User: The target is the BRCT domain of human DNA-directed DNA/RNA polymerase mu: PPSTRFPGVAIYLVEPRMGRSRRAFLTGLARSKGFRVLDACSSEATHVVMEETSAEEAVSWQERRMAAAPPGCTPPALLDISWLTESLGAGQPVPVECRHR

The starting design is a 94-residue minibinder: HKNIKKFTRRFLRYKRKLLKKIKEVEKAETEEEIAAVDRDFMRILREAAAYVAQFPNPTPHMRALLSVLLKLFLLFNKVRRRVLRRVRRRARNH

Predicted starting complex, target first:
Amino acid sequence: PPSTRFPGVAIYLVEPRMGRSRRAFLTGLARSKGFRVLDACSSEATHVVMEETSAEEAVSWQERRMAAAPPGCTPPALLDISWLTESLGAGQPVPVECRHR
Amino acid sequence: HKNIKKFTRRFLRYKRKLLKKIKEVEKAETEEEIAAVDRDFMRILREAAAYVAQFPNPTPHMRALLSVLLKLFLLFNKVRRRVLRRVRRRARNH
Repeated sequence: PPSTRFPGVAIYLVEPRMGRSRRAFLTGLARSKGFRVLDACSSEATHVVMEETSAEEAVSWQERRMAAAPPGCTPPALLDISWLTESLGAGQPVPVECRHR
Repeated sequence: HKNIKKFTRRFLRYKRKLLKKIKEVEKAETEEEIAAVDRDFMRILREAAAYVAQFPNPTPHMRALLSVLLKLFLLFNKVRRRVLRRVRRRARNH
């Protein structure tokens, strides 16, 4: 939609630990600030955000998804919820740092 | 601008309710209790966010209120996760 502000940023929020209600809240807030938030996981995702997920669990999740996705695209950054909440506080996407992984 | 004080007063009622749920989750002793408080917290949080969002011309004051909601959301999740880990550890040691 023409209301998104940050080309090259497409966020997918992984639900299992985040839960339906928290995902909806963060999605609504992010969209209100001009972020593009995907409803479904797709190859368009640039930032995949998870809550309380170890790096090992995140890699396992991505490996399972890669069986369904074509190769050749840049894989998304796999990030803790802190990346999203810091970006929402700033009103723009923040650089990815070690603490977000 | 004249409505800002009334709006802020009404928002503070939401803030008080959310802080009460943080206290409630801190005292929870079972996963079921944690889940019940979480459902209440998230319902109130979304109601508060909808209340703030109904005003289409966001002033700096209104943006600050949304930031407060985000901070309360983060605090609740931190406490909820800490309590959940404690409750699960106790169950394993039983």

Where do they meet?

Model: Binder helices 2 and 3 cover a mostly helical site. The target offers hydrophobic F25, L26, L29 and L88, alongside T85 and charged R22, E51 and E52. All structures and binding effects here come from computation rather than measurement.

User: Call the best design so far the baseline. Is N77W a help, a hindrance, or neither for binding?

Model: Neither, by prediction, so the baseline stays. On binder helix 3, N77 hydrogen-bonds to target R22. Tryptophan instead lies against target M18, R22, E51 and I81, and that packing may offset the lost bond.

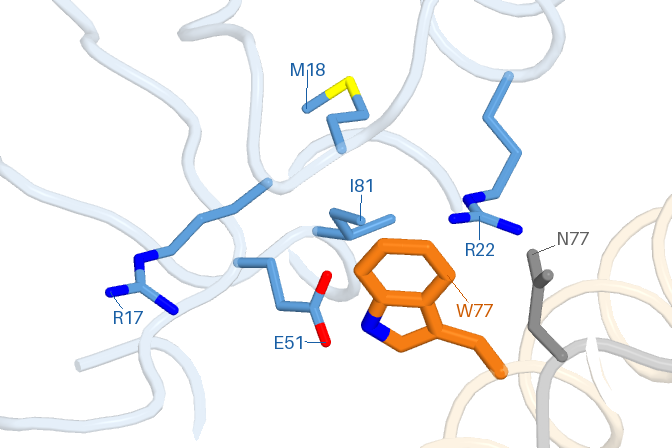
N77W, with the old side chain gray, the new one orange, and target R17, M18, R22, E51 and I81 blue. These views use one predicted model apiece and draw its polar contacts as dashes; only those that persist from model to model count as bonds in the text.

User: Does R81F compromise recognition of the target?

Model: No, predicted recognition improves, and R81F joins the baseline. The helix 3 arginine forms salt bridges with target E51 and E52, whereas phenylalanine packs against both. Binder R46 also gains a hydrogen bond to target S21. Exposed salt bridges often contribute little, so covering the glutamates' carbon atoms may be worth more.

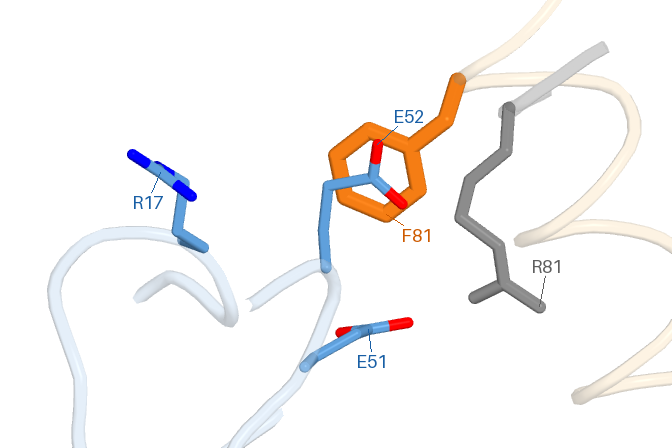
R81F beside target R17, E51 and E52.

User: Is the variant with N77Y and R85Y a stronger binder than the baseline?

Model: No, it is predicted to be far weaker. On helix 3, Y77 reaches target I81 and the E52 backbone but gives up hydrogen bonds to target R22 and E51. Binder Y85 loses arginine's salt bridge to target E52 and finds no lasting partner. Either loss could matter.

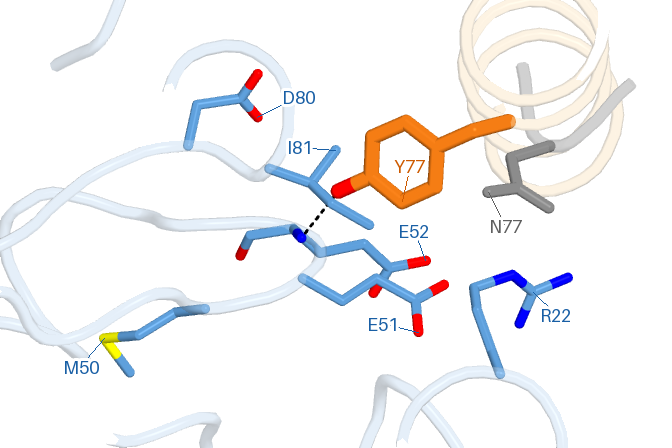
N77Y among target R22, E51, E52 and I81.

User: Do R63A, N77S, R80W and R85K make this a better binder?

Model: No, a far worse one in the prediction. Among these helix 3 swaps, A63 touches target A90 and S77 keeps a hydrogen bond to target R22 but not E51, while binder W80 and K85 disengage. The whole binder shifts, pulling its M42 off target R22 and F25. No single swap can be blamed.

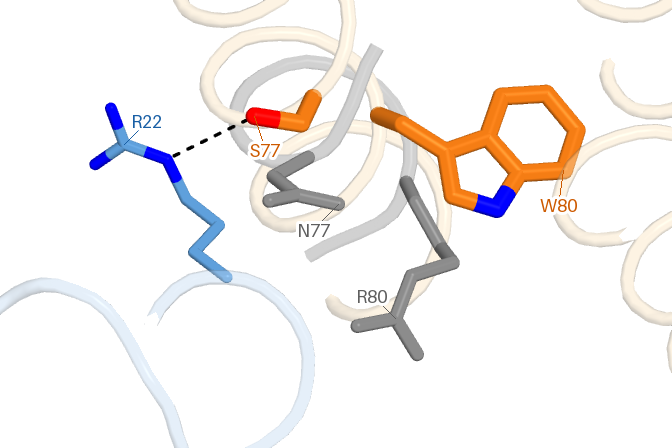
N77S and R80W near target R22, with the old binder laid onto the new pose.

User: What is your verdict on L66F: help, hindrance, or neither?

Model: A predicted hindrance. The helix 3 leucine only grazes target L29, K33 and L88, while the larger phenylalanine settles against L29. That looks favorable, so the contacts don't explain the decline.

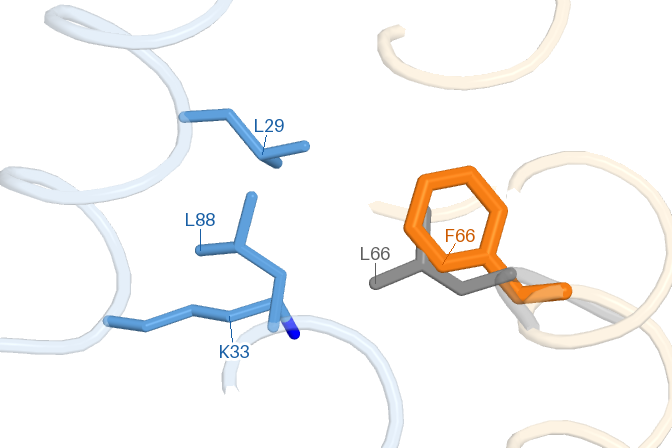
L66F beside target L29, K33 and L88.

User: Do A49W and F73D compromise recognition?

Model: Yes, modelled recognition suffers. On helix 2, W49 keeps alanine's contact with target F25 and adds L29. On helix 3, D73 trades phenylalanine's packing against target R22, L26, I81 and T85 for a salt bridge to R22. Putting a charge in that largely hydrophobic spot is plausibly costly, though the step doesn't separate the swaps.

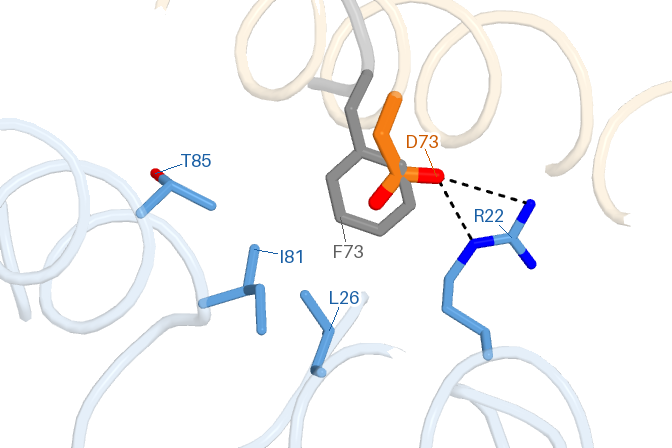
F73D among target R22, L26, I81 and T85.

User: Is the S67T variant stronger than the baseline?

Model: No, its computed binding is weaker. Serine and threonine alike just brush target G89 from helix 3. Elsewhere, some packing is gained, but binder R46 loses its bond to target S21 and binder L74 leaves target T85. The local contacts offer no clear cause.

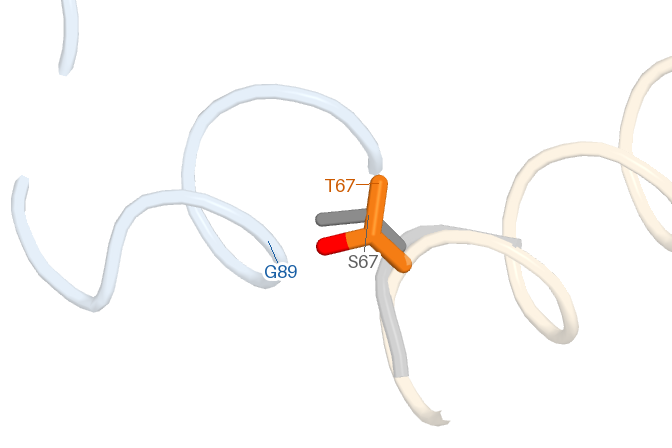
S67T next to target G89.

User: Do L45I and L74E make this a better binder?

Model: Yes, they are predicted to, and both enter the baseline. On helix 2, I45 rests against target F25 as leucine does. On helix 3, E74 keeps leucine's contacts with target S82 and T85, adds I81 and hydrogen-bonds to T85. That bond may outweigh the nearby negative charge of target D80, although neither swap is tested alone.

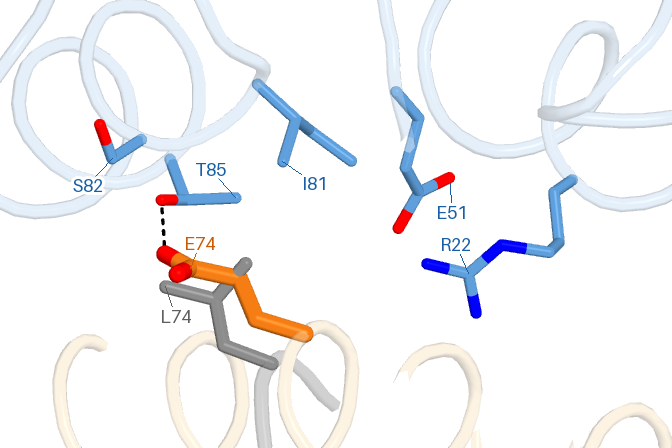
L74E with target R22, E51, I81, S82 and T85.

User: Are R46Q, A53F, E74R and F81E a help, a hindrance, or neither?

Model: A hindrance, as modelled. On helix 2, Q46 exchanges a hydrogen bond to target S21 for contact with F25, and binder F53 newly reaches target L29 and K33. On helix 3, R74 loses the bond to target T85, while binder E81 puts a negative charge where the ring meets target E52. Repulsion and lost bonds may outweigh the added packing.

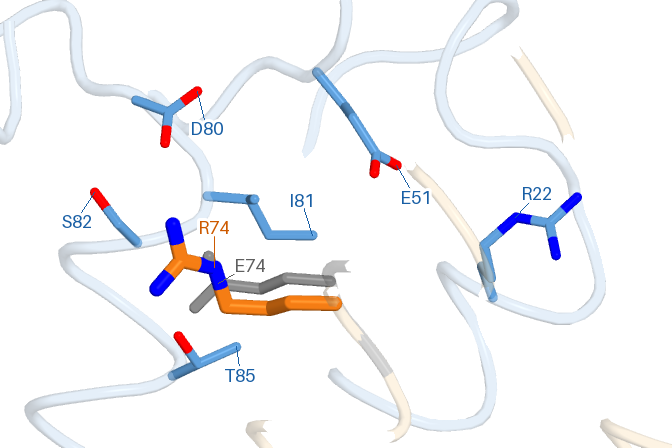
E74R near target D80, I81, S82 and T85.

User: Do F55P, M62Q, N77E and N93H compromise recognition?

Model: Yes, recognition is expected to weaken. Binder positions 55, 62 and 93 have no stable target contact before or after. Binder E77 gains a salt bridge to target R22 but loses asparagine's hydrogen bonds to the target's R17 backbone and E51. Repulsion from E51 may contribute, as may indirect effects of the other swaps.

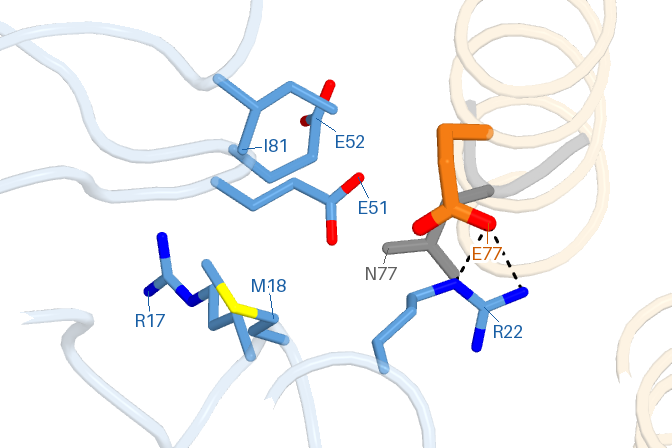
N77E among target R17, R22, E51 and I81.

User: Is the variant with R9K, R46Q, L70F and N77E stronger than the baseline?

Model: No, far weaker by prediction. In the baseline, binder R9 is off the interface on helix 1, R46 bonds to target S21, L70 sits against target T85 and L88, and N77 bonds to target R17 and E51. The variant cannot be placed reliably on the target, so there are no new contacts to explain the drop.

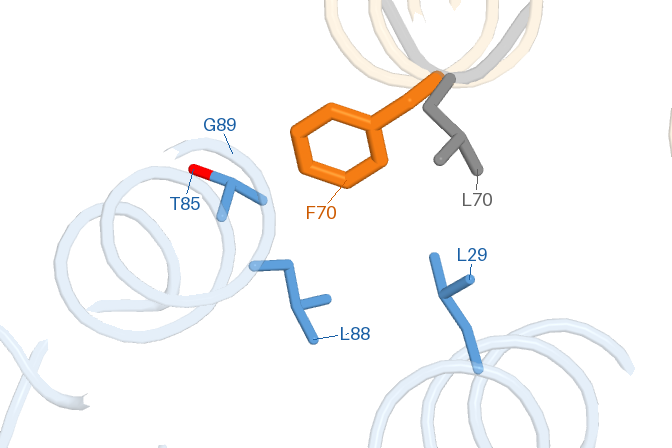
L70F near target L29, T85, L88 and G89, with the old binder laid onto the new pose.

User: Do M42L, R63L, E74L and R80Y make this a better binder?

Model: No, the prediction is a much worse one. On helix 2, L42 loses methionine's close fit against target R22 and F25. On helix 3, L74 cannot keep the side-chain hydrogen bond to target T85, L63 stays peripheral, and Y80 picks up target M18. The losses at binder 42 and 74 are plausible causes, but neither is isolated.

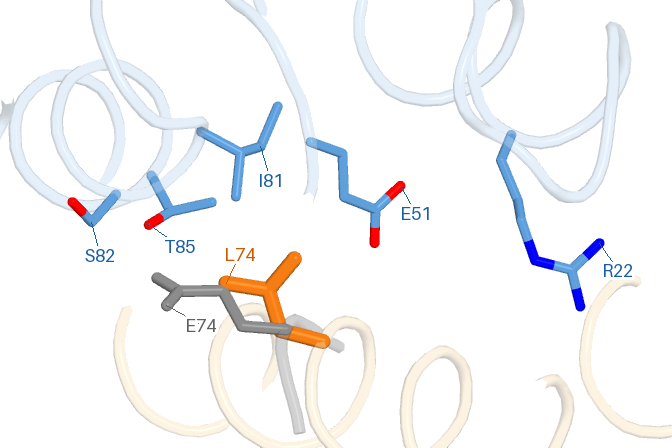
E74L beside target I81, S82 and T85.

User: What is your verdict on K27E with S67T?

Model: Neither help nor hindrance to predicted binding, so the baseline stands. Binder position 27, on helix 1, has no lasting target contact with either charge, and position 67 still only skims target G89. The contacts don't show why S67T is tolerated here but unfavorable in its earlier step.

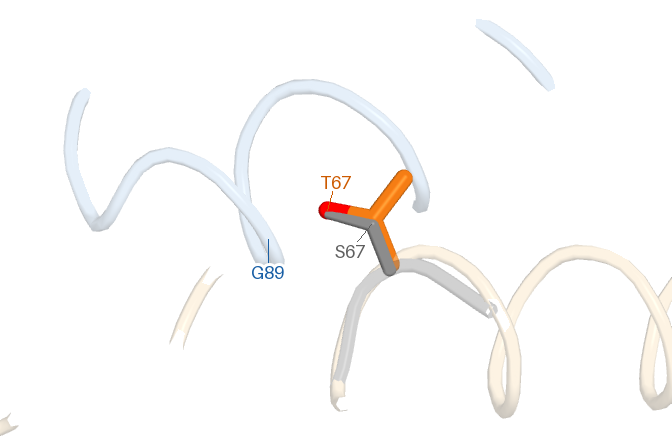
S67T alongside target G89.

User: Do V52Y, A53L, L66F and S67T compromise recognition?

Model: No, predicted recognition improves slightly, and all four carry forward. On helix 2, where valine and alanine make no lasting contact, Y52 grazes target K33 and G89, and L53 packs against target L29 and S32. On helix 3, F66 also closes onto target L29, while T67 stays marginal. Covering that exposed leucine may help. Since L66F and S67T each hurt alone on an earlier baseline, their effects may depend on their surroundings.

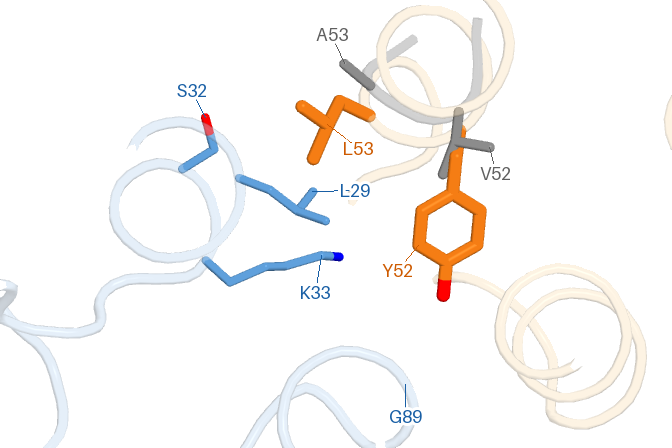
A53L and V52Y with target L29, S32, K33 and G89.

User: Is the N77G variant stronger than the baseline?

Model: No, it is computed to be about equivalent and is not kept. Glycine gives up asparagine's hydrogen bonds to target R17 and E51. Nearby on helix 3, R80 gains bonds to the backbone of target R17 and M18, which may compensate.

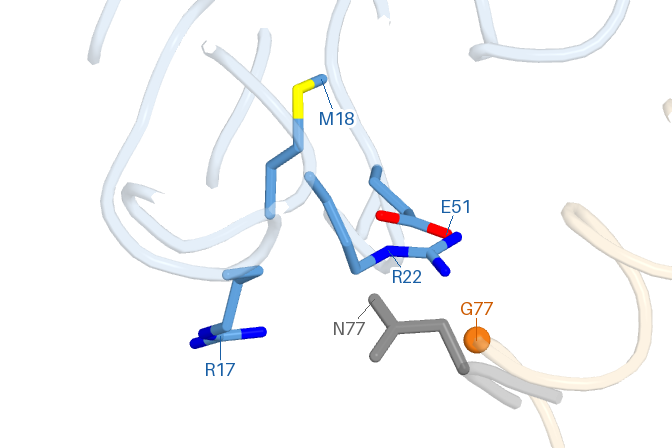
N77G near target R17, M18, R22 and E51.

User: Which design comes out best overall?

Model: The one carrying L45I, V52Y, A53L, L66F, S67T, L74E and R81F. It is predicted to bind far better than the start, with a confidently modelled interface: HKNIKKFTRRFLRYKRKLLKKIKEVEKAETEEEIAAVDRDFMRIIREAAAYYLQFPNPTPHMRALFTVLLKLFELFNKVRFRVLRRVRRRARNH

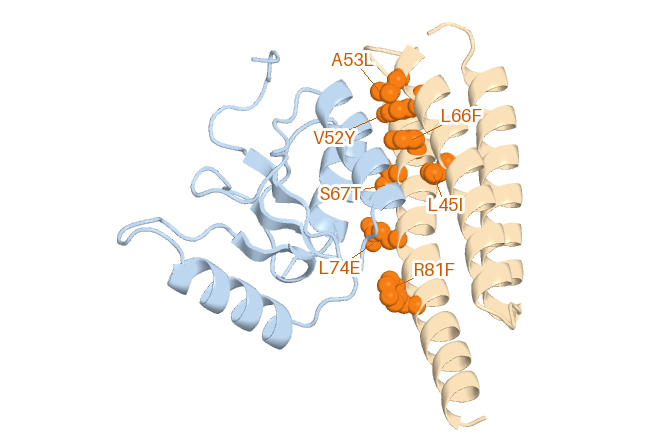
The final complex, with the target pale blue, the binder pale orange, and side chains that differ from the start as orange spheres.

User: What does this target want from a binder?

Model: The predictions favor hydrophobic cover of its helices. Binder M42, I45 and A49 gather around target F25, binder L53 and F66 cover target L29, and binder L70 meets target T85 and L88. The binder's aromatic F73 spans target R22, F25, L26 and I81. The clearest single gain is phenylalanine over arginine at binder 81, even beside the target's acidic E52.

Around that core, the favored design has polar links from binder R46 to target S21, binder K71 to target E86, and binder E74 to target T85. Binder position 77 tolerates tryptophan or glycine in place of asparagine, though tyrosine, serine and glutamate appear there only in losing combinations.

The predictions lean against acidic side chains at binder 73, 77 or 81, and against giving up M42 or E74, with the caution that this evidence comes from grouped swaps. They also disfavor adding bulk at binder 66 or 67 alone.